# Mutational analysis of a minibinder against a phage gp6-like head-tail connector protein

The surface that the binder covers on the phage gp6-like head-tail connector protein is largely helical. Its centre is a nonpolar patch of leucine, phenylalanine, methionine and proline, bordered by lysines and histidines. The structures and binding effects described here are all computed, and none is measured.

Target sequence: MSIVSLETLKEHLRYDDDDNDMMLQGYLDAADSVVKNYITDEFESEYPKAIHQAILLLCGFWDKHRNAESETPVNGNYLPMPVQSLLFHYRKPTAI

Starting design: SEAEREAYLILKNLAELIAKELLGKIKSERGKKKFFEVRKLVKEGKSPKEIIKAYKEMIKAVFEEDESDYVLFMMSRIGDVMDFLEELLAEQ

The two are predicted to dock like this:
């Protein structure tokens, strides 16, 4: 069950046809995995709105950069600063 | 309120990330000056609404004076965070 629907993502990125649905679902699946791996908190039924927004922004970042080559810093993490800012407080030190 | 605390934490964390990773790439001197105003308001514990307003002034200055595609793209994404926070605060 994806956190953000394909319909919501299409509205966010302003897609109005079905031609790119498989690619966009791929973004959602990847963003869901990345965000869940980044945070330590778990949610059983409802994710906070900030996590929904982080997924939308992350998908937008990938969509913008599918034809760009130099926007991912080699010495940084994989998450853009605006995405990190939304997720930071859902990371708690867990000693495992 | 919970929304105000969450908004403040996001605004604070974003300012730290900008200082670390984006500030050195911003060429607009007015944009940099506006960013330091954002940092000041965060340090003083001002309301999220005031901090968001300062962010928007920084974004406007950078759009007017900077030409780097990367910087302008990142400023647009920062603006998206500001719009989200305004919506979050309005719902409370």
């Amino acid at each position: 069950m994806s956190i953000v629907s394909l319909e919501t993502l299409k509205e966010h990125l302003r897609y109005d046809d079905d031609d790119n649905d498989m690619m966009l679902q791929g973004y959602l699946d990847a963003a869901d995995s990345v965000v869940k791996n980044y945070i330590t908190d778990e949610f059983e039924s409802e994710y906070p709105k900030a996590i929904h927004q982080a997924i939308l922004l992350l998908c937008g970042f990938w969509d913008k950069h599918r034809n760009a080559e130099s926007e991912t810093p080699v010495n940084g993490n994989y998450l853009p600063m605006p995405v990190q800012s939304l997720l930071f407080h859902y990371r708690k030190p867990t000693a495992i | 309120s919970e929304a105000e605390r969450e908004a403040y934490l996001i605004l604070k964390n974003l300012a730290e990330l900008i200082a670390k990773e984006l500030l050195g790439k911003i060429k607009s001197e007015r944009g940099k000056k506006k960013f330091f105003e954002v940092r000041k308001l965060v340090k003083e514990g001002k309301s999220p609404k005031e901090i968001i307003k300062a962010y928007k002034e920084m974004i406007k200055a950078v759009f007017e004076e900077d030409e780097s595609d990367y910087v302008l793209f990142m400023m647009s994404r920062i603006g998206d965070v500001m719009d989200f926070l305004e919506e979050l605060l309005a719902e409370q």

The 92-residue binder meets this surface with two helices. On helix 1, I10, L14, L17, E21 and L22 lie along the target stretch from M81 to H89, while E6 hydrogen-bonds to target H89 and Y90. Helix 4 runs from F73 and M74, against target F61, to F84, against target L86 and its neighbours, and E91, which pairs with target K49. Each variant is built on the best design so far, called the working design, and compared with it. All mutations are in the binder.

## 1. L14V, L17W and R77F

On helix 1, L14 touches target S85 and L17 spans target M81, Q84 and S85. On helix 4, R77 rests against target P82. Predicted binding is much weaker, and the variant cannot be placed reliably on the target. The bulky aromatics may crowd the interface, but the three effects cannot be separated.

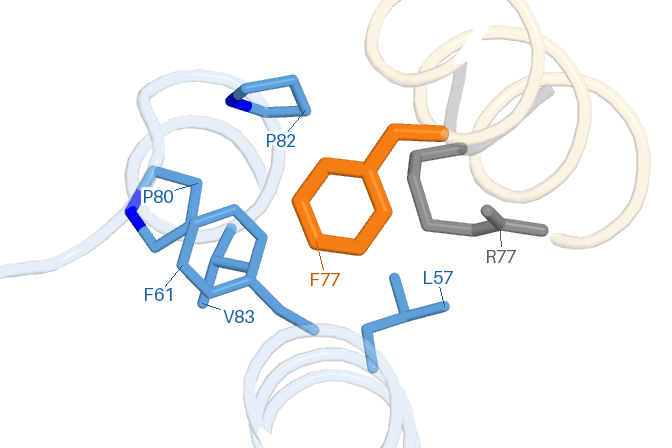
R77F near target L57, F61, P80 and P82, with the old side chain gray, the new one orange and target residues blue. Here and below, any dashes link polar atoms that lie close in one sampled model; only those that persist from model to model count as bonds in the text.

## 2. D80E

D80, midway along helix 4, lies against target L57. Lengthening it leaves predicted binding essentially unchanged, so the starting design stays. E80 touches the same leucine with the same charge, and its extra methylene appears to add little.

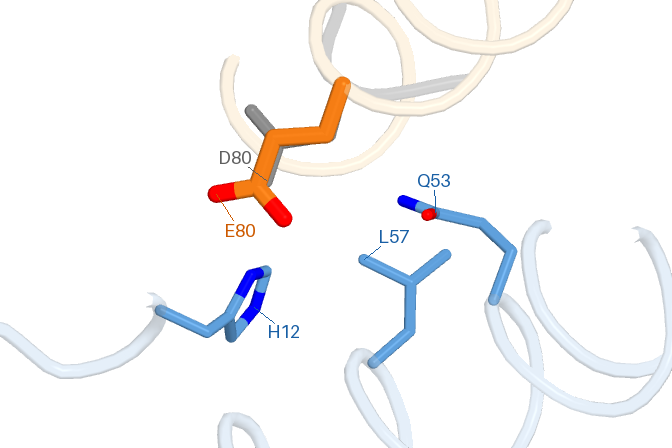
D80E beside target H12, Q53 and L57.

## 3. I59V

I59 belongs to helix 3 and makes no lasting contact with the target. The variant is predicted to bind about as well as before and is not kept. Valine is equally remote from the interface, and the fold seems to tolerate one carbon fewer.

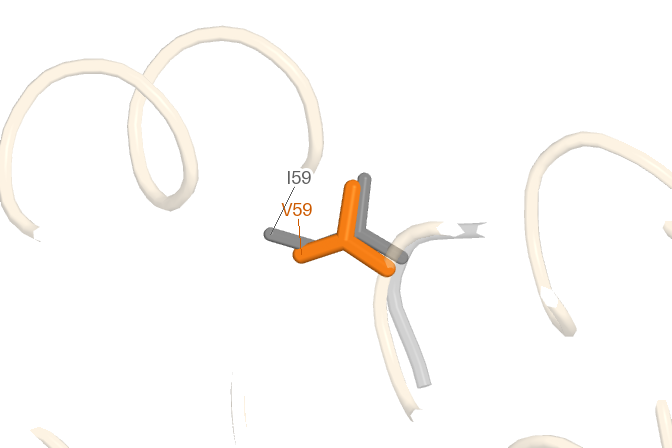
I59V, with no target residue near enough to show.

## 4. I78V

I78 on helix 4 only grazes target P82. Computed binding holds level, and the working design is unchanged. V78 brushes target M81 and P82, binder N13 gains a hydrogen bond to target H89, and binder I10 loses target S85. These small shifts may offset one another.

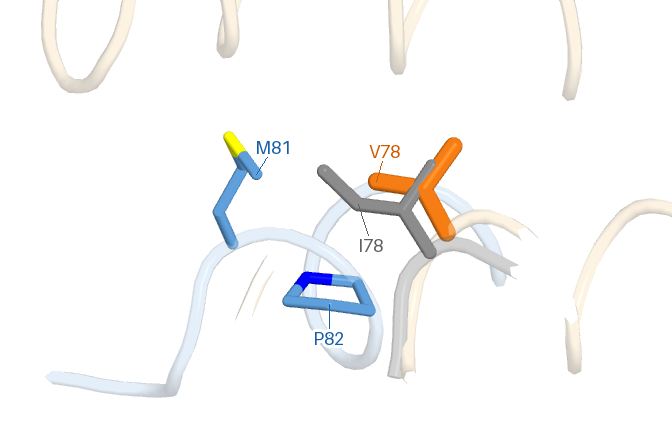
I78V next to target M81 and P82.

## 5. R77Q

R77 touches target P82, placing a long, charged side chain at the nonpolar centre. With glutamine, predicted binding is much stronger, and this variant becomes the working design.

Q77 retains the proline contact and hydrogen-bonds to the backbone of target L57. Elsewhere, binder D69 gains a salt bridge to target K64, while binder E6 loses its hold on target H89. Glutamine probably suits the site because a neutral amide can satisfy a backbone group without the cost of partly burying a charge. The phenylalanine of variant 1 could not form this bond, although it was never tested alone.

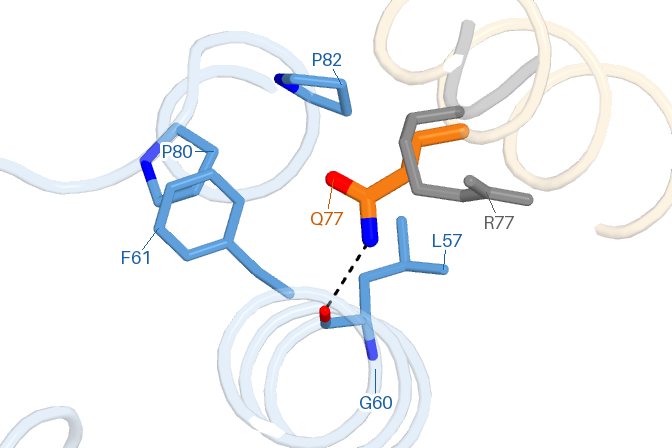
R77Q among target L57, G60, F61, P80 and P82.

## 6. E6N, L14I and F73M

E6 now hydrogen-bonds to target Y90, L14 touches target M81 and S85, and F73 lies against target F61 and K64. Together the mutations make predicted binding far weaker. N6 only skims target H89, I14 keeps just S85, and M73 retains both neighbours. Binder I18 and Y70 gain contacts, but the D69 salt bridge disappears, as does the packing of binder E21 and V81. Losses on both helices suggest a shifted fit that cannot be assigned to one mutation.

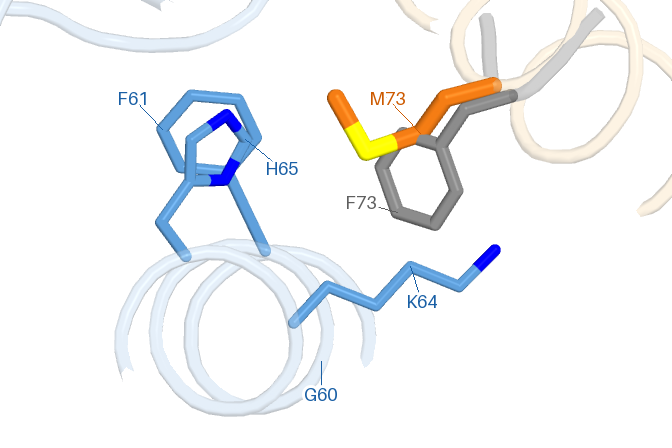
F73M facing target G60, F61, K64 and H65.

## 7. I18V, D69E and E91W

I18 lightly touches target M81, while D69 and E91, at opposite ends of helix 4, form salt bridges with target K64 and K49 respectively. Predicted binding is weaker. V18 and E69 behave like their predecessors, but W91 finds no stable partner. Loss of the charge pair with target K49 is the likeliest cause.

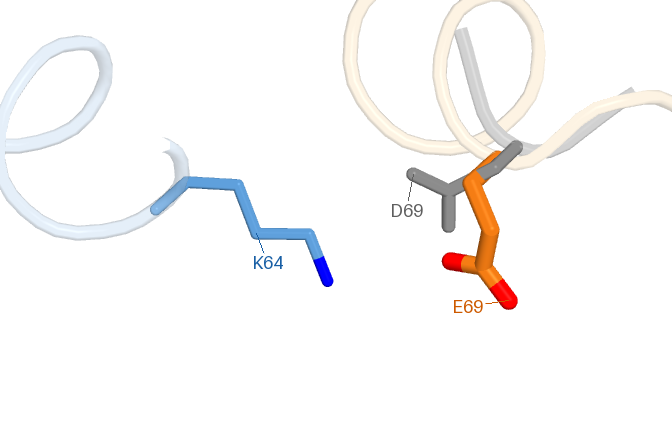
D69E beside target K64.

## 8. N13H, F73M and F84I

N13 rests on target F88, F73 on target F61 and K64, and F84 among target K49, A50, Q53 and L86. The result is much weaker predicted binding, with no dependable model of the complex. Removing two aromatic rings from helix 4 plausibly costs packing surface, though N13H may also contribute.

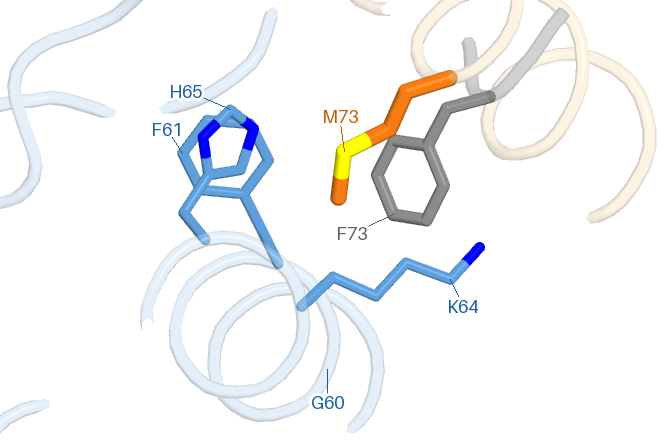
F73M with target F61, K64 and H65 nearby.

## 9. E2P, E16R and D80E

E2 and E16 on helix 1 have no regular target partners, and D80 touches target L57. Predicted binding becomes stronger, and all three mutations join R77Q in the working design.

P2 remains out of contact, R16 grazes target F88, and E80 stays on target L57. Binder E6 recovers its hydrogen bond and packing with target H89. Because D80E alone was neutral in the starting design, the helix 1 mutations may matter more. Proline is often well accommodated at the start of a helix and could help position E6, but no variant isolates that effect.

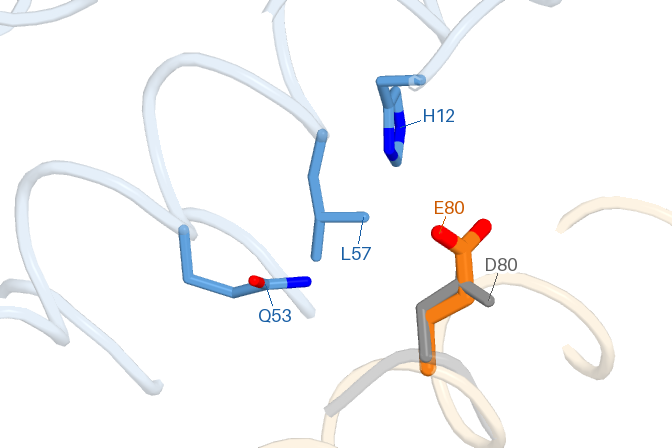
D80E near target H12, Q53 and L57.

## 10. S68D

S68 sits in the loop before helix 4, without a persistent target contact. There is no appreciable change in predicted binding, and serine is retained. The aspartate likewise finds no partner and presumably faces solvent.

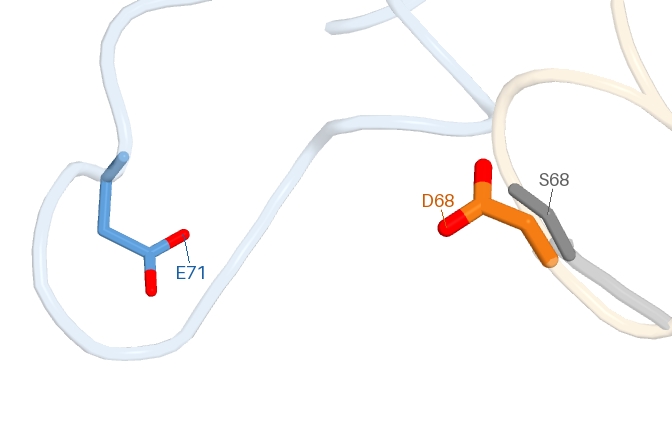
S68D in the vicinity of target E71.

## 11. D69E

D69 pairs with target K64. Exchanging one acid for the other leaves modelled binding about the same, so D69 stays. E69 makes the same salt bridge, probably because the flexible lysine accommodates either length. This also suggests that D69E was not the main liability in variant 7.

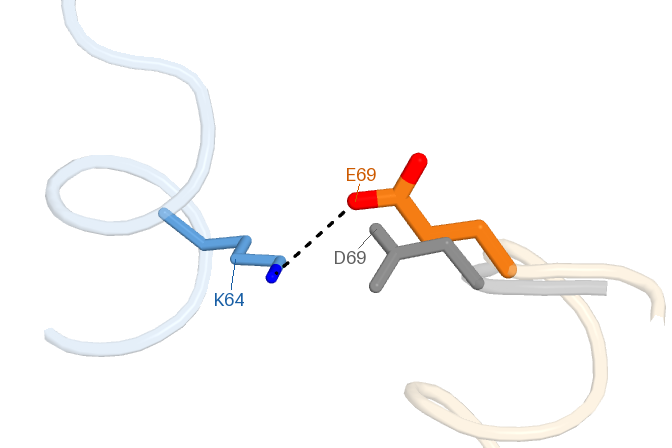
D69E opposite target K64.

## 12. R16F, Y70E and F73Q

R16 brushes target F88, Y70 leans on target T72, and F73 contacts target F61, K64 and H65. The variant is predicted to bind more weakly. Neither F16 nor E70 holds a contact. Q73 still meets F61 and K64 and hydrogen-bonds to H65, while binder E80 gains a hydrogen bond to target H12. The new polar bonds apparently do not repay the lost aromatic packing, and E70 may also be repelled by target E71.

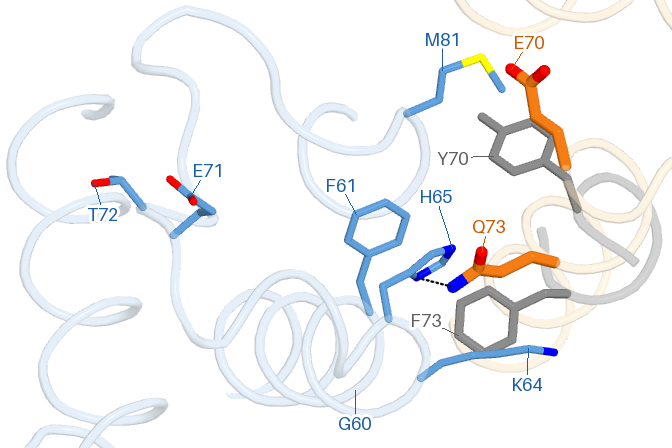
F73Q and Y70E near target F61, K64, H65, E71 and T72.

## 13. L17Y

L17 lies across target M81, Q84 and S85. This single mutation makes predicted binding much weaker. Y17 touches the same three residues, and binder E80 gains a hydrogen bond to target H12, so the contacts do not explain the loss. A large, rigid ring may fit poorly here, which would agree with the result of variant 1, containing L17W.

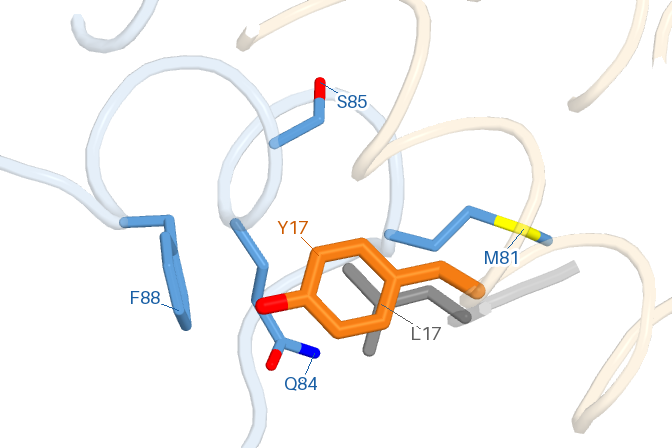
L17Y against target M81, Q84, S85 and F88.

## 14. A3H, I59V and L88Y

A3, I59 and L88, on helices 1, 3 and 4, all lack sustained target contacts. Predicted binding barely moves, and the mutations are not carried forward. The replacements also stay off the target, which probably explains their tolerance, although binder E91 adds packing against target K49.

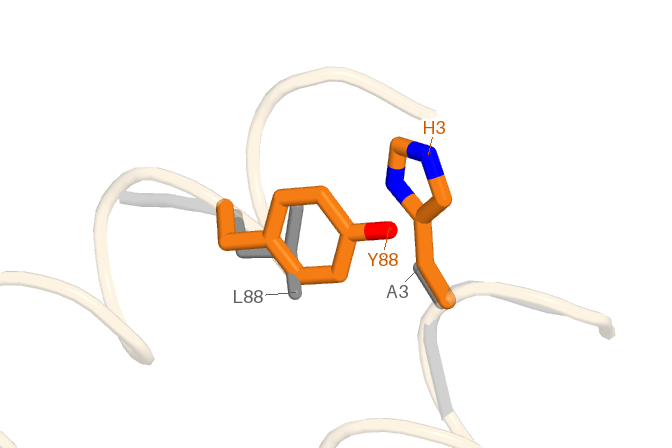
L88Y and A3H, with no target residue within drawing distance.

## 15. D69W, M74Y and F84Y

Along helix 4, D69 pairs with target K64, M74 touches target F61 and M81, and F84 sits among target K49, A50, Q53 and L86. Computed binding is far weaker. W69 trades the salt bridge for contact with target H65, Y74 additionally reaches target P80, and Y84 hydrogen-bonds to the backbone of target A50. On helix 1, however, E6 and I10 lose interactions with target H89, and E21 leaves target M81. Extra bulk on one helix may unseat the other.

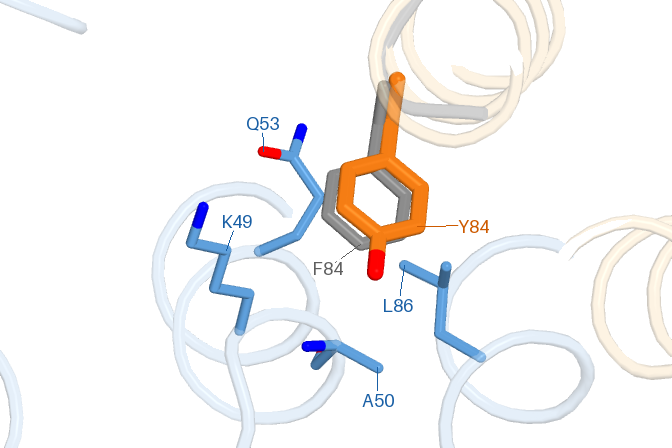
F84Y among target K49, A50, Q53 and L86.

## 16. S68R

The loop residue S68 has no consistent partner on the target. With arginine, predicted binding is much weaker, and no reliable bound arrangement emerges. Contacts offer no explanation, particularly as the nearby target E71 is oppositely charged. Since aspartate was tolerated, the length or positive charge of arginine may disturb the start of helix 4.

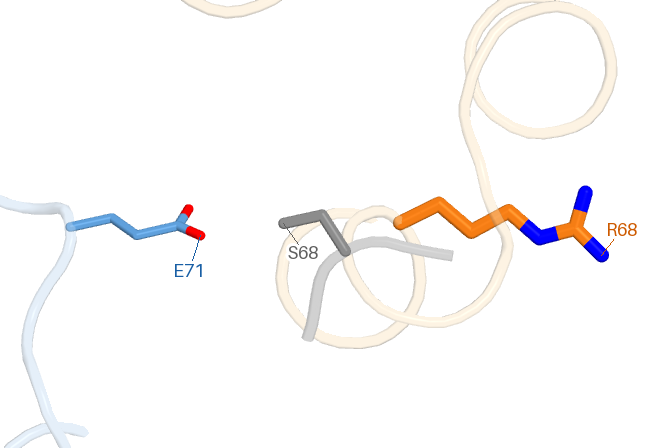
S68R laid onto the earlier design's pose, near target E71.

## 17. E21K, E80K and E91D

E21 touches target M81, E80 touches target L57, and E91 pairs with target K49. Much weaker predicted binding follows. K21 merely grazes target Q84, whereas K80 and D91 keep their predecessors' contacts. Packing shifts elsewhere, with binder L14 losing target M81 and binder I18 gaining it. The two charge reversals may be unfavourable at a site bordered by lysines, but neither is tested alone.

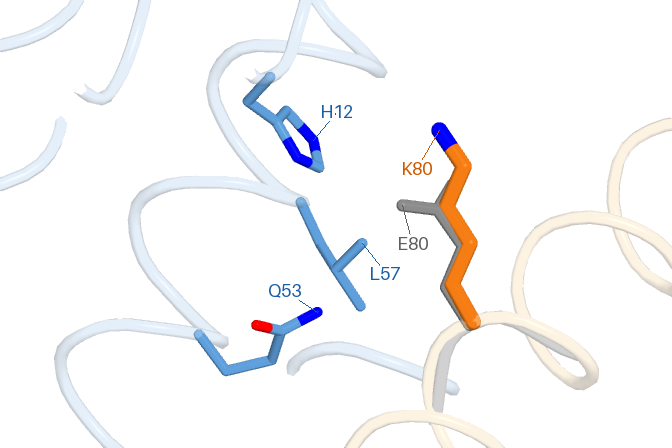
E80K beside target H12, Q53 and L57.

## 18. I10Q

I10 nestles against target S85, L86 and H89. Glutamine leaves predicted binding far weaker. Q10 retains only H89, binder E6 loses its hydrogen bonds to target H89 and Y90, and binder L17 loses target S85. The branched, nonpolar isoleucine probably seats this part of helix 1 and so supports the contacts on either side.

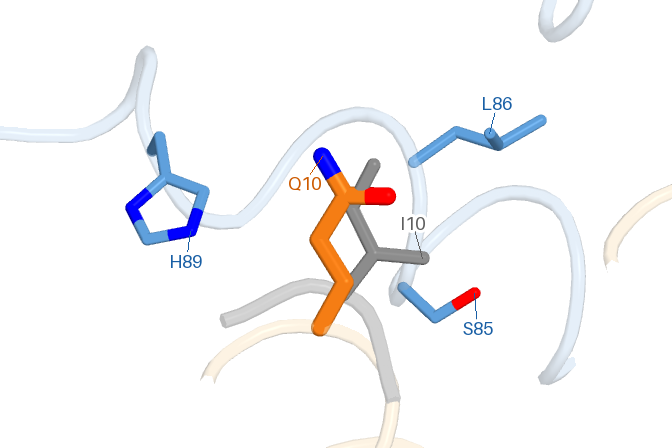
I10Q facing target S85, L86 and H89.

## 19. K25R

K25, late in helix 1, makes no stable target contact. Predicted binding is effectively the same, and lysine remains. Arginine preserves the charge and also stays unengaged, consistent with a peripheral position.

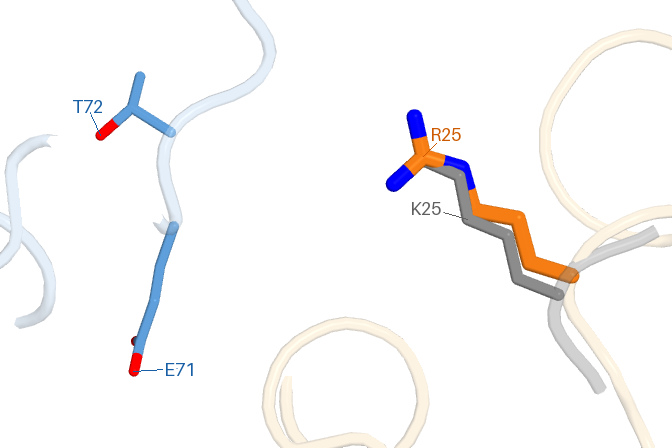
K25R near target E71 and T72.

## The final design and the preferences of the target

The best design is variant 9, which carries E2P, E16R, R77Q and D80E. Its predicted binding is much stronger than that of the starting design, and its interface is modelled with confidence.

Final sequence: SPAEREAYLILKNLARLIAKELLGKIKSERGKKKFFEVRKLVKEGKSPKEIIKAYKEMIKAVFEEDESDYVLFMMSQIGEVMDFLEELLAEQ

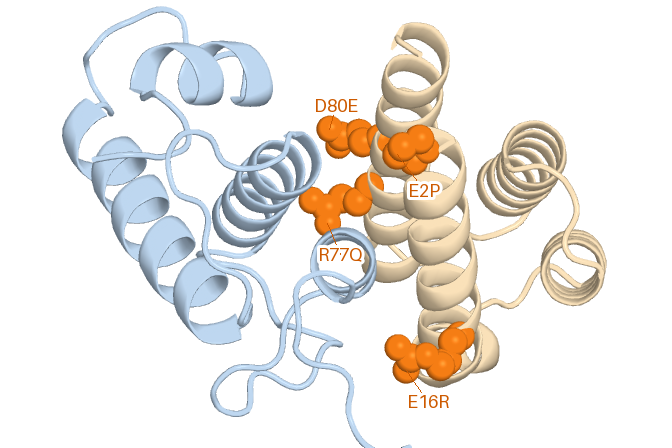
The final complex, with the target pale blue, the binder pale orange and side chains that differ from the start as orange spheres.

The predictions favour two closely fitted helices over the target's nonpolar centre. The clearest evidence comes from single mutations, which support glutamine at binder position 77, bonding to the backbone of target L57, nonpolar isoleucine at 10, and leucine over a large aromatic at 17. Combined mutations suggest, less directly, keeping L14 and M74 against target M81 and phenylalanines at 73 and 84.

At the rim, the predictions favour acidic binder residues: E6 at target H89 and Y90, either acid at 69 for target K64, and E91 for target K49. They disfavour arginine at 68 or 77 and, on the evidence of combined mutations, added bulk along the contact face of helix 4 or lysines in place of E21 and E80. Most tested positions away from the interface tolerate change, whereas an added hydrogen bond is not expected to help if it comes at the expense of existing packing.